How does a small, water-soluble protein grip a surface that is both greasy and charged? This site on a TfoX/Sxy family protein from Saprospirales mixes methionines and aromatic rings with basic side chains, across strands and loops.

Target sequence: MKENDAILAERIGDALMSKNIGYDHKRMFGGHCFMVDDKMLMGTYQGGLMVRVDPDTMDDLLKKKGVKPMIHGGKTMKAFLMVEAGLVVGDSDLEFWIDRCMDFNPRAKSSKK

Starting minibinder: HESLEEQIRRTRRDAERYDREFQRMAAAGEEDEENENGLSFAEVFMASLFATNLLRQLEALAQ

Predicted complex (target, then binder):
Amino acid sequence: MKENDAILAERIGDALMSKNIGYDHKRMFGGHCFMVDDKMLMGTYQGGLMVRVDPDTMDDLLKKKGVKPMIHGGKTMKAFLMVEAGLVVGDSDLEFWIDRCMDFNPRAKSSKK
Amino acid sequence: HESLEEQIRRTRRDAERYDREFQRMAAAGEEDEENENGLSFAEVFMASLFATNLLRQLEALAQ
């Protein structure tokens, strides 16, 4: 699964570059996290994506088979979804999720300045 | 050279630290805040998640 995560991370970086989006690619504990404007945009997790999206759109996105709420430490993470690998096979599929994340990113909370 | 056992101990310590901070921030309603080290709640969540995942992988190798 780590090998698949590395390949998916490269695809994310390539897609962001092709859209002229400035980003930081951070590695932590072998994971891949992509930051835009000092805010977490998305990352790889277990071969699929962890995405940060507008909470107001989550109910509709969760209707897609292979999209699940992100649950960690017994808590359901507001604004975060797990997207299974099967939903990001094609480049257009990846771009869909990037677009959802980019739509929310201006309103997402960042580190205080 | 760090042995597998040493990697497990270090990673467990890191996972426990970030999980404790994740739980503290969540319980305190600090989902829109930074901790004392300047990390956002989202960053603490991701660190906790990734460290926990790595720990499980290392523990599986030790069996």
């Amino acid at each position: 699964m780590k090998e698949n995560d590395a390949i998916l991370a490269e695809r994310i970086g390539d897609a962001l570059m092709s859209k002229n989006i400035g980003y930081d690619h951070k590695r932590m504990f072998g994971g891949h996290c992509f930051m835009v404007d000092d805010k977490m945009l998305m990352g790889t997790y277990q071969g699929g994506l962890m995405v940060r999206v507008d909470p107001d759109t989550m109910d509709d996105l969760l209707k897609k088979k292979g999209v699940k709420p992100m649950i960690h430490g017994g808590k359901t993470m507001k604004a975060f979804l797990m997207v299974e690998a099967g939903l990001v096979v094609g480049d257009s599929d990846l771009e869909f999720w990037i677009d959802r994340c980019m739509d929310f990113n201006p309103r997402a909370k960042s580190s205080k300045k | 050279h760090e042995s597998l056992e040493e990697q497990i101990r270090r990673t467990r310590r890191d996972a426990e630290r970030y999980d404790r901070e994740f739980q503290r921030m969540a319980a305190a309603g600090e989902e829109d805040e930074e901790n004392e080290n300047g990390l956002s709640f989202a960053e603490v969540f991701m660190a906790s998640l990734f460290a926990t995942n790595l720990l499980r992988q290392l523990e599986a190798l030790a069996q």

None of these binders was made or tested, and all structures and binding effects are predictions.

The binder's second helix lay against the site, flanked by its first helix and the connecting loop. Each round mutated the parent, the best design up to then.

The first round combined F45H and L54N, and honestly, the prediction looked like a step backward. Binder F45 had nestled among target M50, M70, H72, M77 and F80. Histidine hydrogen-bonded to H72 but lost M70 and F80, while N54 traded target F29 for a hydrogen bond to K2. The polar bonds apparently did not repay the lost hydrophobic contact.

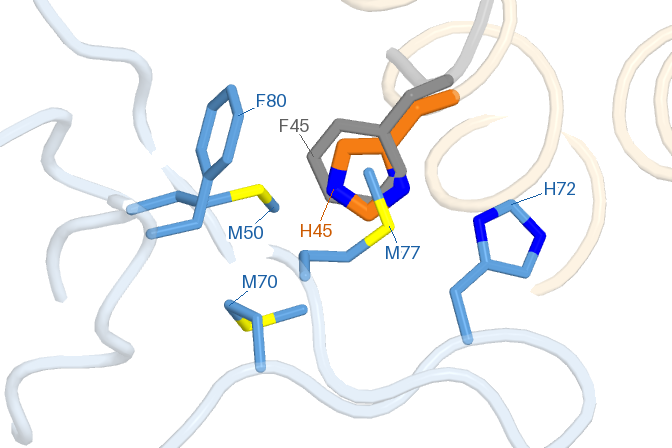
F45H beside target M50, M70, H72, M77 and F80, with the old side chain gray, the new orange and target residues blue. The close-ups each come from a single predicted structure, whose polar contacts are dashed; the text counts only contacts that most of the models share.

For E34T with A51R, the predicted outcome was a loss against the parent. Position 34 let go of target S111 and K112. Arginine, perhaps too bulky and charged, gave up alanine's contact with target F29, as did binder D14 and Y18.

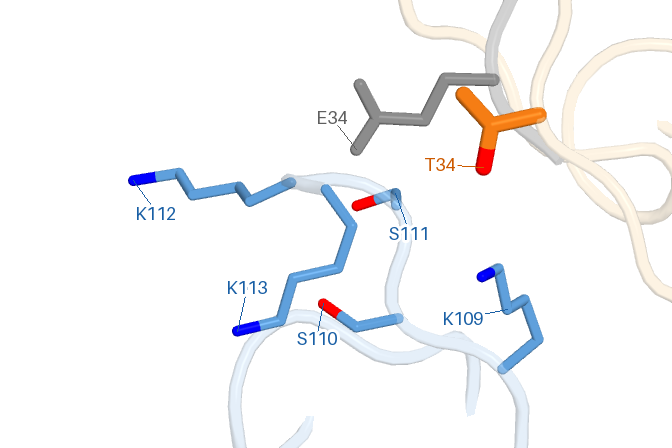
E34T beside target K109 through K113.

Next came L49P with F50H, which hurt predicted binding and left no reliable placement for the binder. These positions had covered a hydrophobic stretch including target M28, F29, Y45 and M70. Proline disrupts helices and histidine is more polar than phenylalanine, so either could have been responsible.

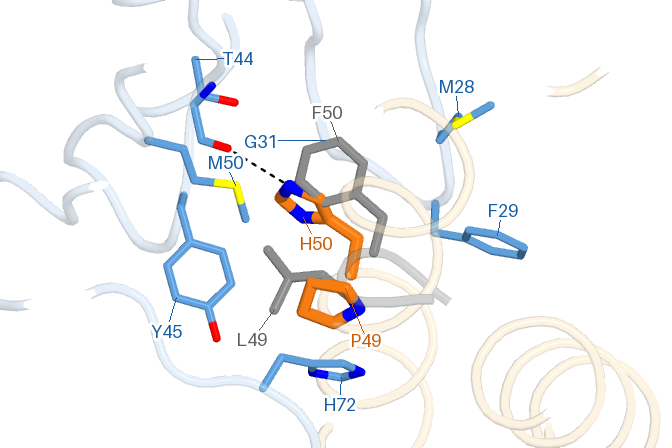
F50H and L49P near target M28, F29, Y45, M50 and H72.

The A47E and L49K variant underperformed the parent in modelled binding. E47 leaned further onto target M28 and F29, while K49 hydrogen-bonded to the target's I71 backbone but lost its M50. Putting charges against greasy side chains probably carried a cost.

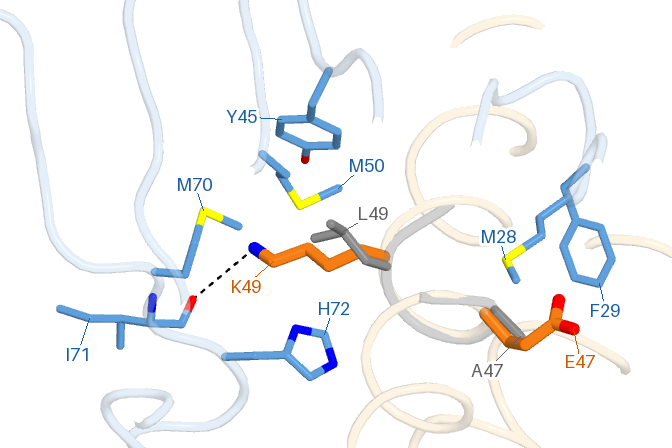
L49K and A47E near target M28, F29, Y45, M50 and I71.

D14S with E34Q honestly looked like a wash in the prediction. Serine still touched target F29, and glutamine shifted the backbone hydrogen bond from target K112 to S111 while reaching K113. Neither negative charge seemed essential.

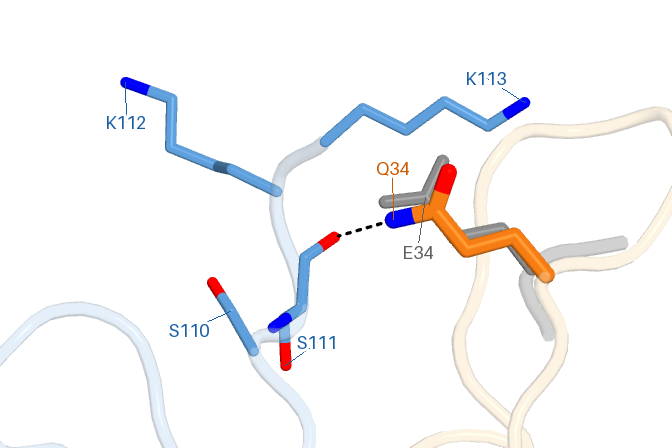
E34Q beside target S110 through K113.

The computed result for L49N alone was a loss. Asparagine hydrogen-bonded to target Y45 and H72 but abandoned target M50 and M70, and binder F50 and N53 slipped off Y45. Leucine's nonpolar reach was apparently worth more than those bonds.

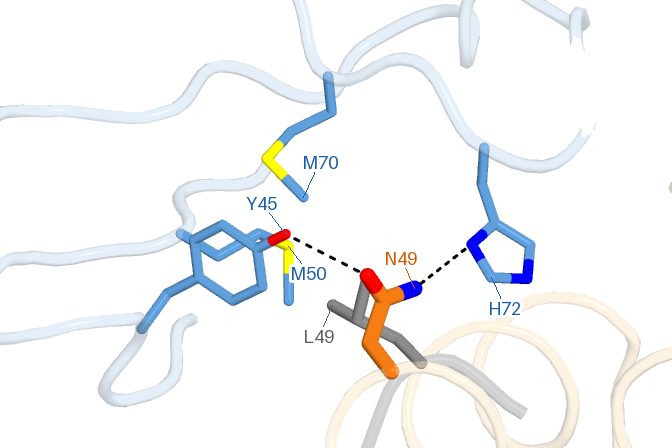
L49N among target Y45, M50, M70 and H72.

A42V and E43D were evaluated together and helped predicted binding. Alanine had only grazed target F80, whereas valine settled against it, and the shorter D43 kept the hydrogen bond to target S111. Better filling beside F80 was a plausible cause, though the two were never separated. Both joined the parent.

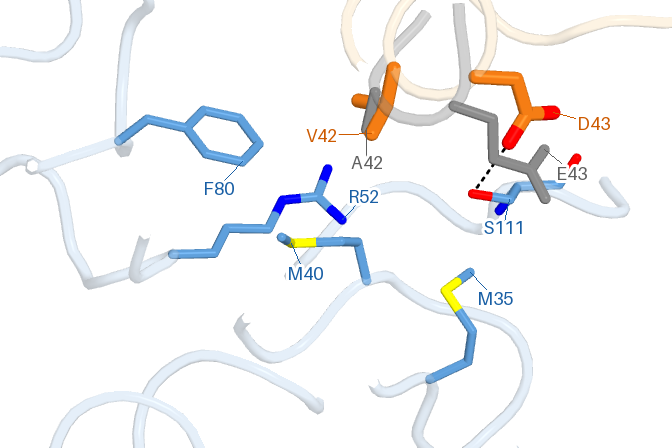
E43D and A42V near target M40, R52, F80 and S111.

With E34N and S40T, modelled binding matched the new parent's. Position 34, now only brushing the target's lysine-rich tail, stayed marginal, and threonine rested on target S111 as serine had. The parent stood.

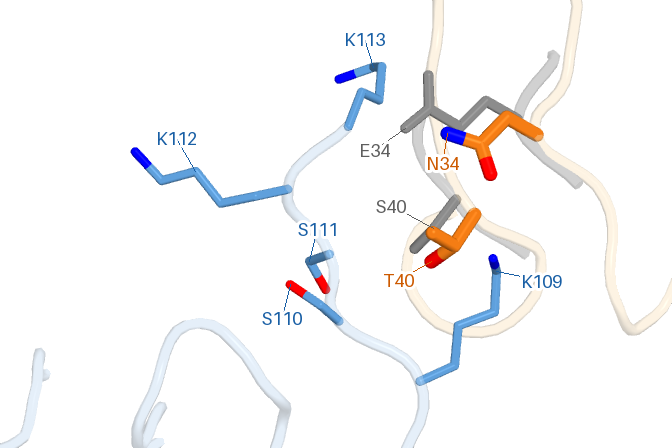
S40T and E34N beside target K109, S111 and K113.

The L49I and A51T mutant looked like a step backward in predicted binding. T51 kept target F29, but isoleucine lost target M50 and M70, and neighbouring binder residues again left Y45. Since isoleucine is just as greasy as leucine, shape probably mattered too.

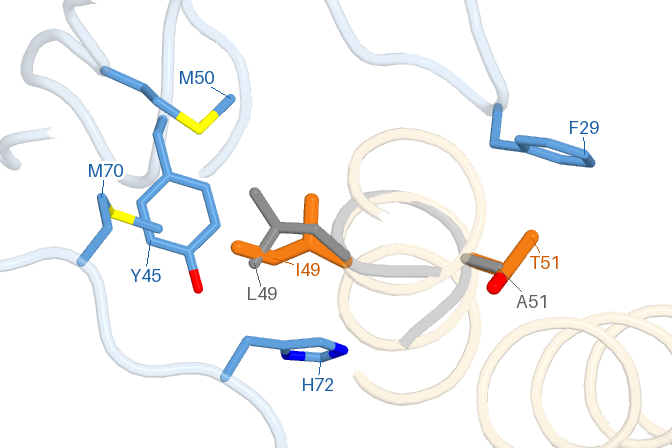
L49I and A51T near target F29, Y45, M50, M70 and H72.

For V42D with F45L, the computed outcome was a loss. D42 exchanged target F80 for a salt bridge with R52, while the smaller L45 held target H72 and M77 but lost M50, M70 and F80. Binder D43 also dropped its hydrogen bond. The salt bridge evidently could not cover these losses.

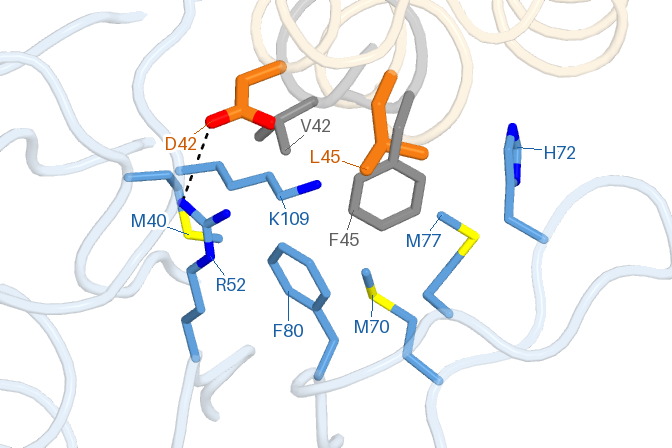
F45L and V42D near target R52, M70, H72, M77 and F80.

Pairing F50E with Q57A hurt predicted binding badly, and the complex had no trustworthy arrangement. Binder Q57 had scarcely reached target K2, whereas F50 had lain across target M28, F29, G31, C33 and Y45. A carboxylate in that nonpolar patch was the likelier culprit.

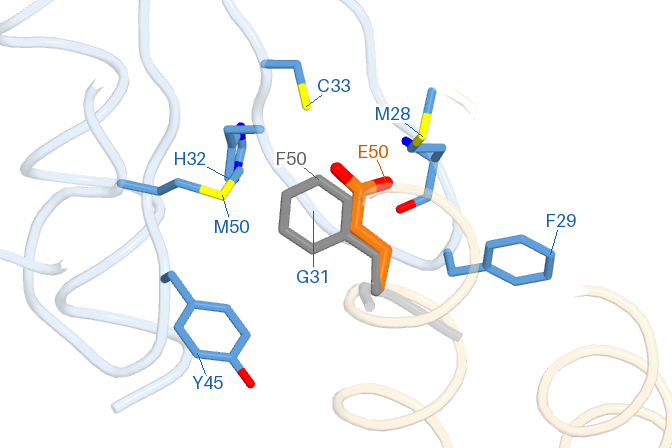
F50E, laid onto the parent's pose, near target M28, F29, G31, C33 and Y45.

The V42K and F50M variant fell far short of the parent's modelled binding. Lysine still touched target F80 but brought a positive charge close to R52, suggesting repulsion. Methionine kept target M28, F29 and G31 while losing C33 and Y45. This round alone could not divide the blame.

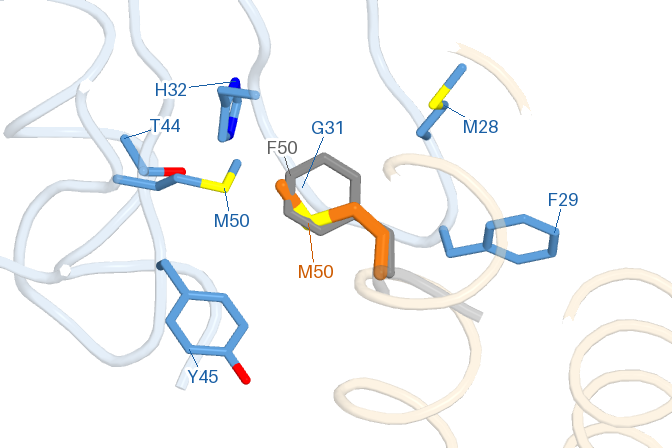
F50M near target M28, F29, G31 and Y45.

D14N with A51D, honestly, looked like a step backward in the model. Both positions came away from target F29, along with binder Y18, despite new contacts with target G30. Like arginine earlier, aspartate at 51 seemed a poor neighbour for that ring.

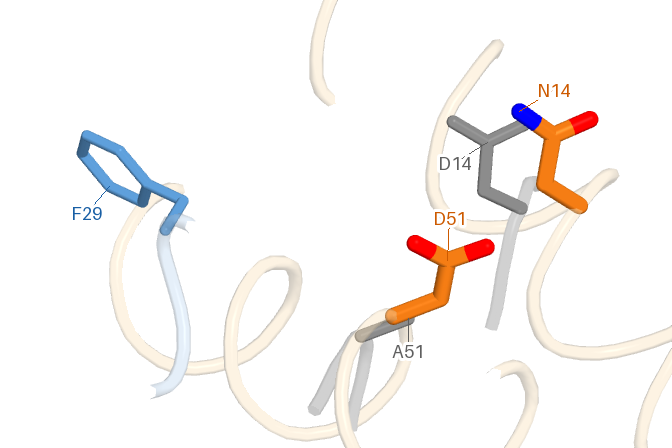
A51D and D14N beside target F29.

For E34V alone, the predicted outcome was a gain, and it entered the parent. Glutamate had only skimmed target K112 and K113. Valine lay against K113, and binder S40 gained a hydrogen bond to target S111. Lysine's long hydrocarbon stem can suit a nonpolar partner, which may explain the benefit.

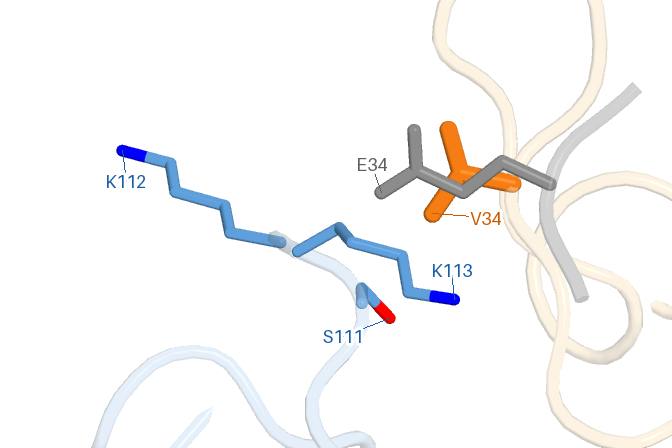
E34V beside target S111, K112 and K113.

E33Y and S40M, evaluated together, hurt predicted binding. Neither new side chain held onto the target. Binder E33 had been peripheral, but S40 had hydrogen-bonded to target S111, which methionine's side chain could not replicate. Binder V42 also lost target M40.

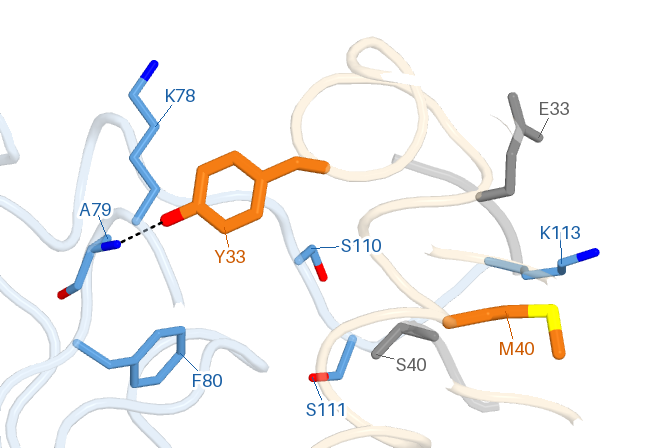
S40M and E33Y near target F80, S111 and K113.

The E33M variant paralleled the parent in computed binding and was not kept. A faint touch on target K113 vanished at no apparent cost, hinting that position 40 had been the previous round's problem.

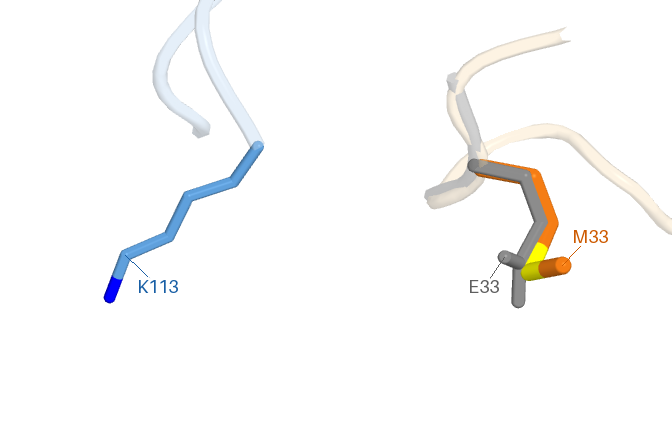
E33M near target K113.

D19M with F50M honestly looked like a predicted improvement, and both were kept. Binder D19 had made no lasting contact, but methionine reached from the first helix to target H72 and G73. The binder's new M50 retained target M28 and F29 while losing G31, Y45 and the target's own M50. The added reach at 19 may have driven the gain, though it was not isolated. Methionine at 50 was at least tolerable, pointing suspicion for its earlier failure toward V42K.

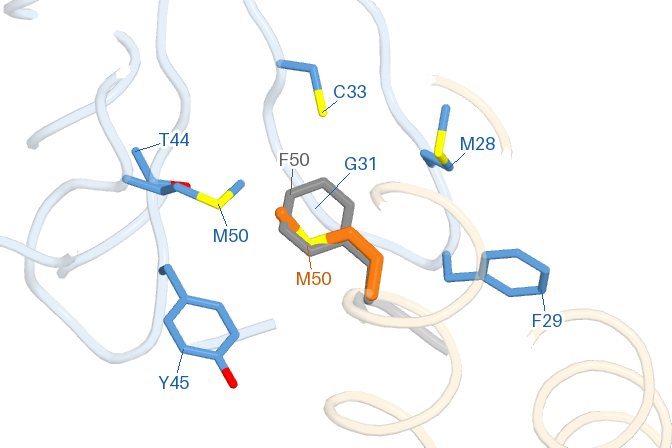
F50M near target M28, F29, G31, C33 and Y45.

That design was the best overall, carrying D19M, E34V, A42V, E43D and F50M. It had a confidently modelled interface and far better predicted binding than the start.

Final sequence: HESLEEQIRRTRRDAERYMREFQRMAAAGEEDEVNENGLSFVDVFMASLMATNLLRQLEALAQ

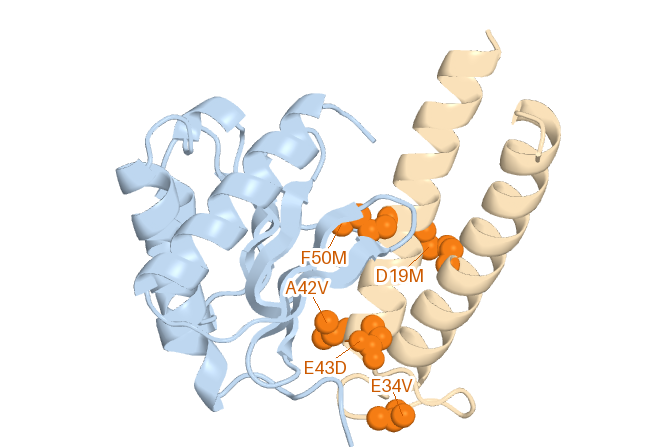
The final complex, with the target pale blue, the binder pale orange and side chains changed from the start as orange spheres.

For this target, the predictions favor a well-fitted hydrophobic face on the binder's second helix. That means phenylalanine at 45 among the target's methionines and F80, leucine at 49 spanning target Y45, M50, M70 and H72, and valine at 42 beside F80. Target F29 appears to want nonpolar company: phenylalanine or methionine at 50, alanine at 51 and leucine at 54. At the edges, the models favor valine at 34 against target K113, methionine at 19 by target H72, and a small hydroxyl side chain at 40 with an acid at 43 near target S111.

They argue against proline in that helix, charges at 42, 49, 50 or 51, and polar replacements in the hydrophobic core, although most of those changes were seen only in pairs. Above all, designs that traded hydrophobic contact for a new hydrogen bond or salt bridge were repeatedly predicted to bind less well.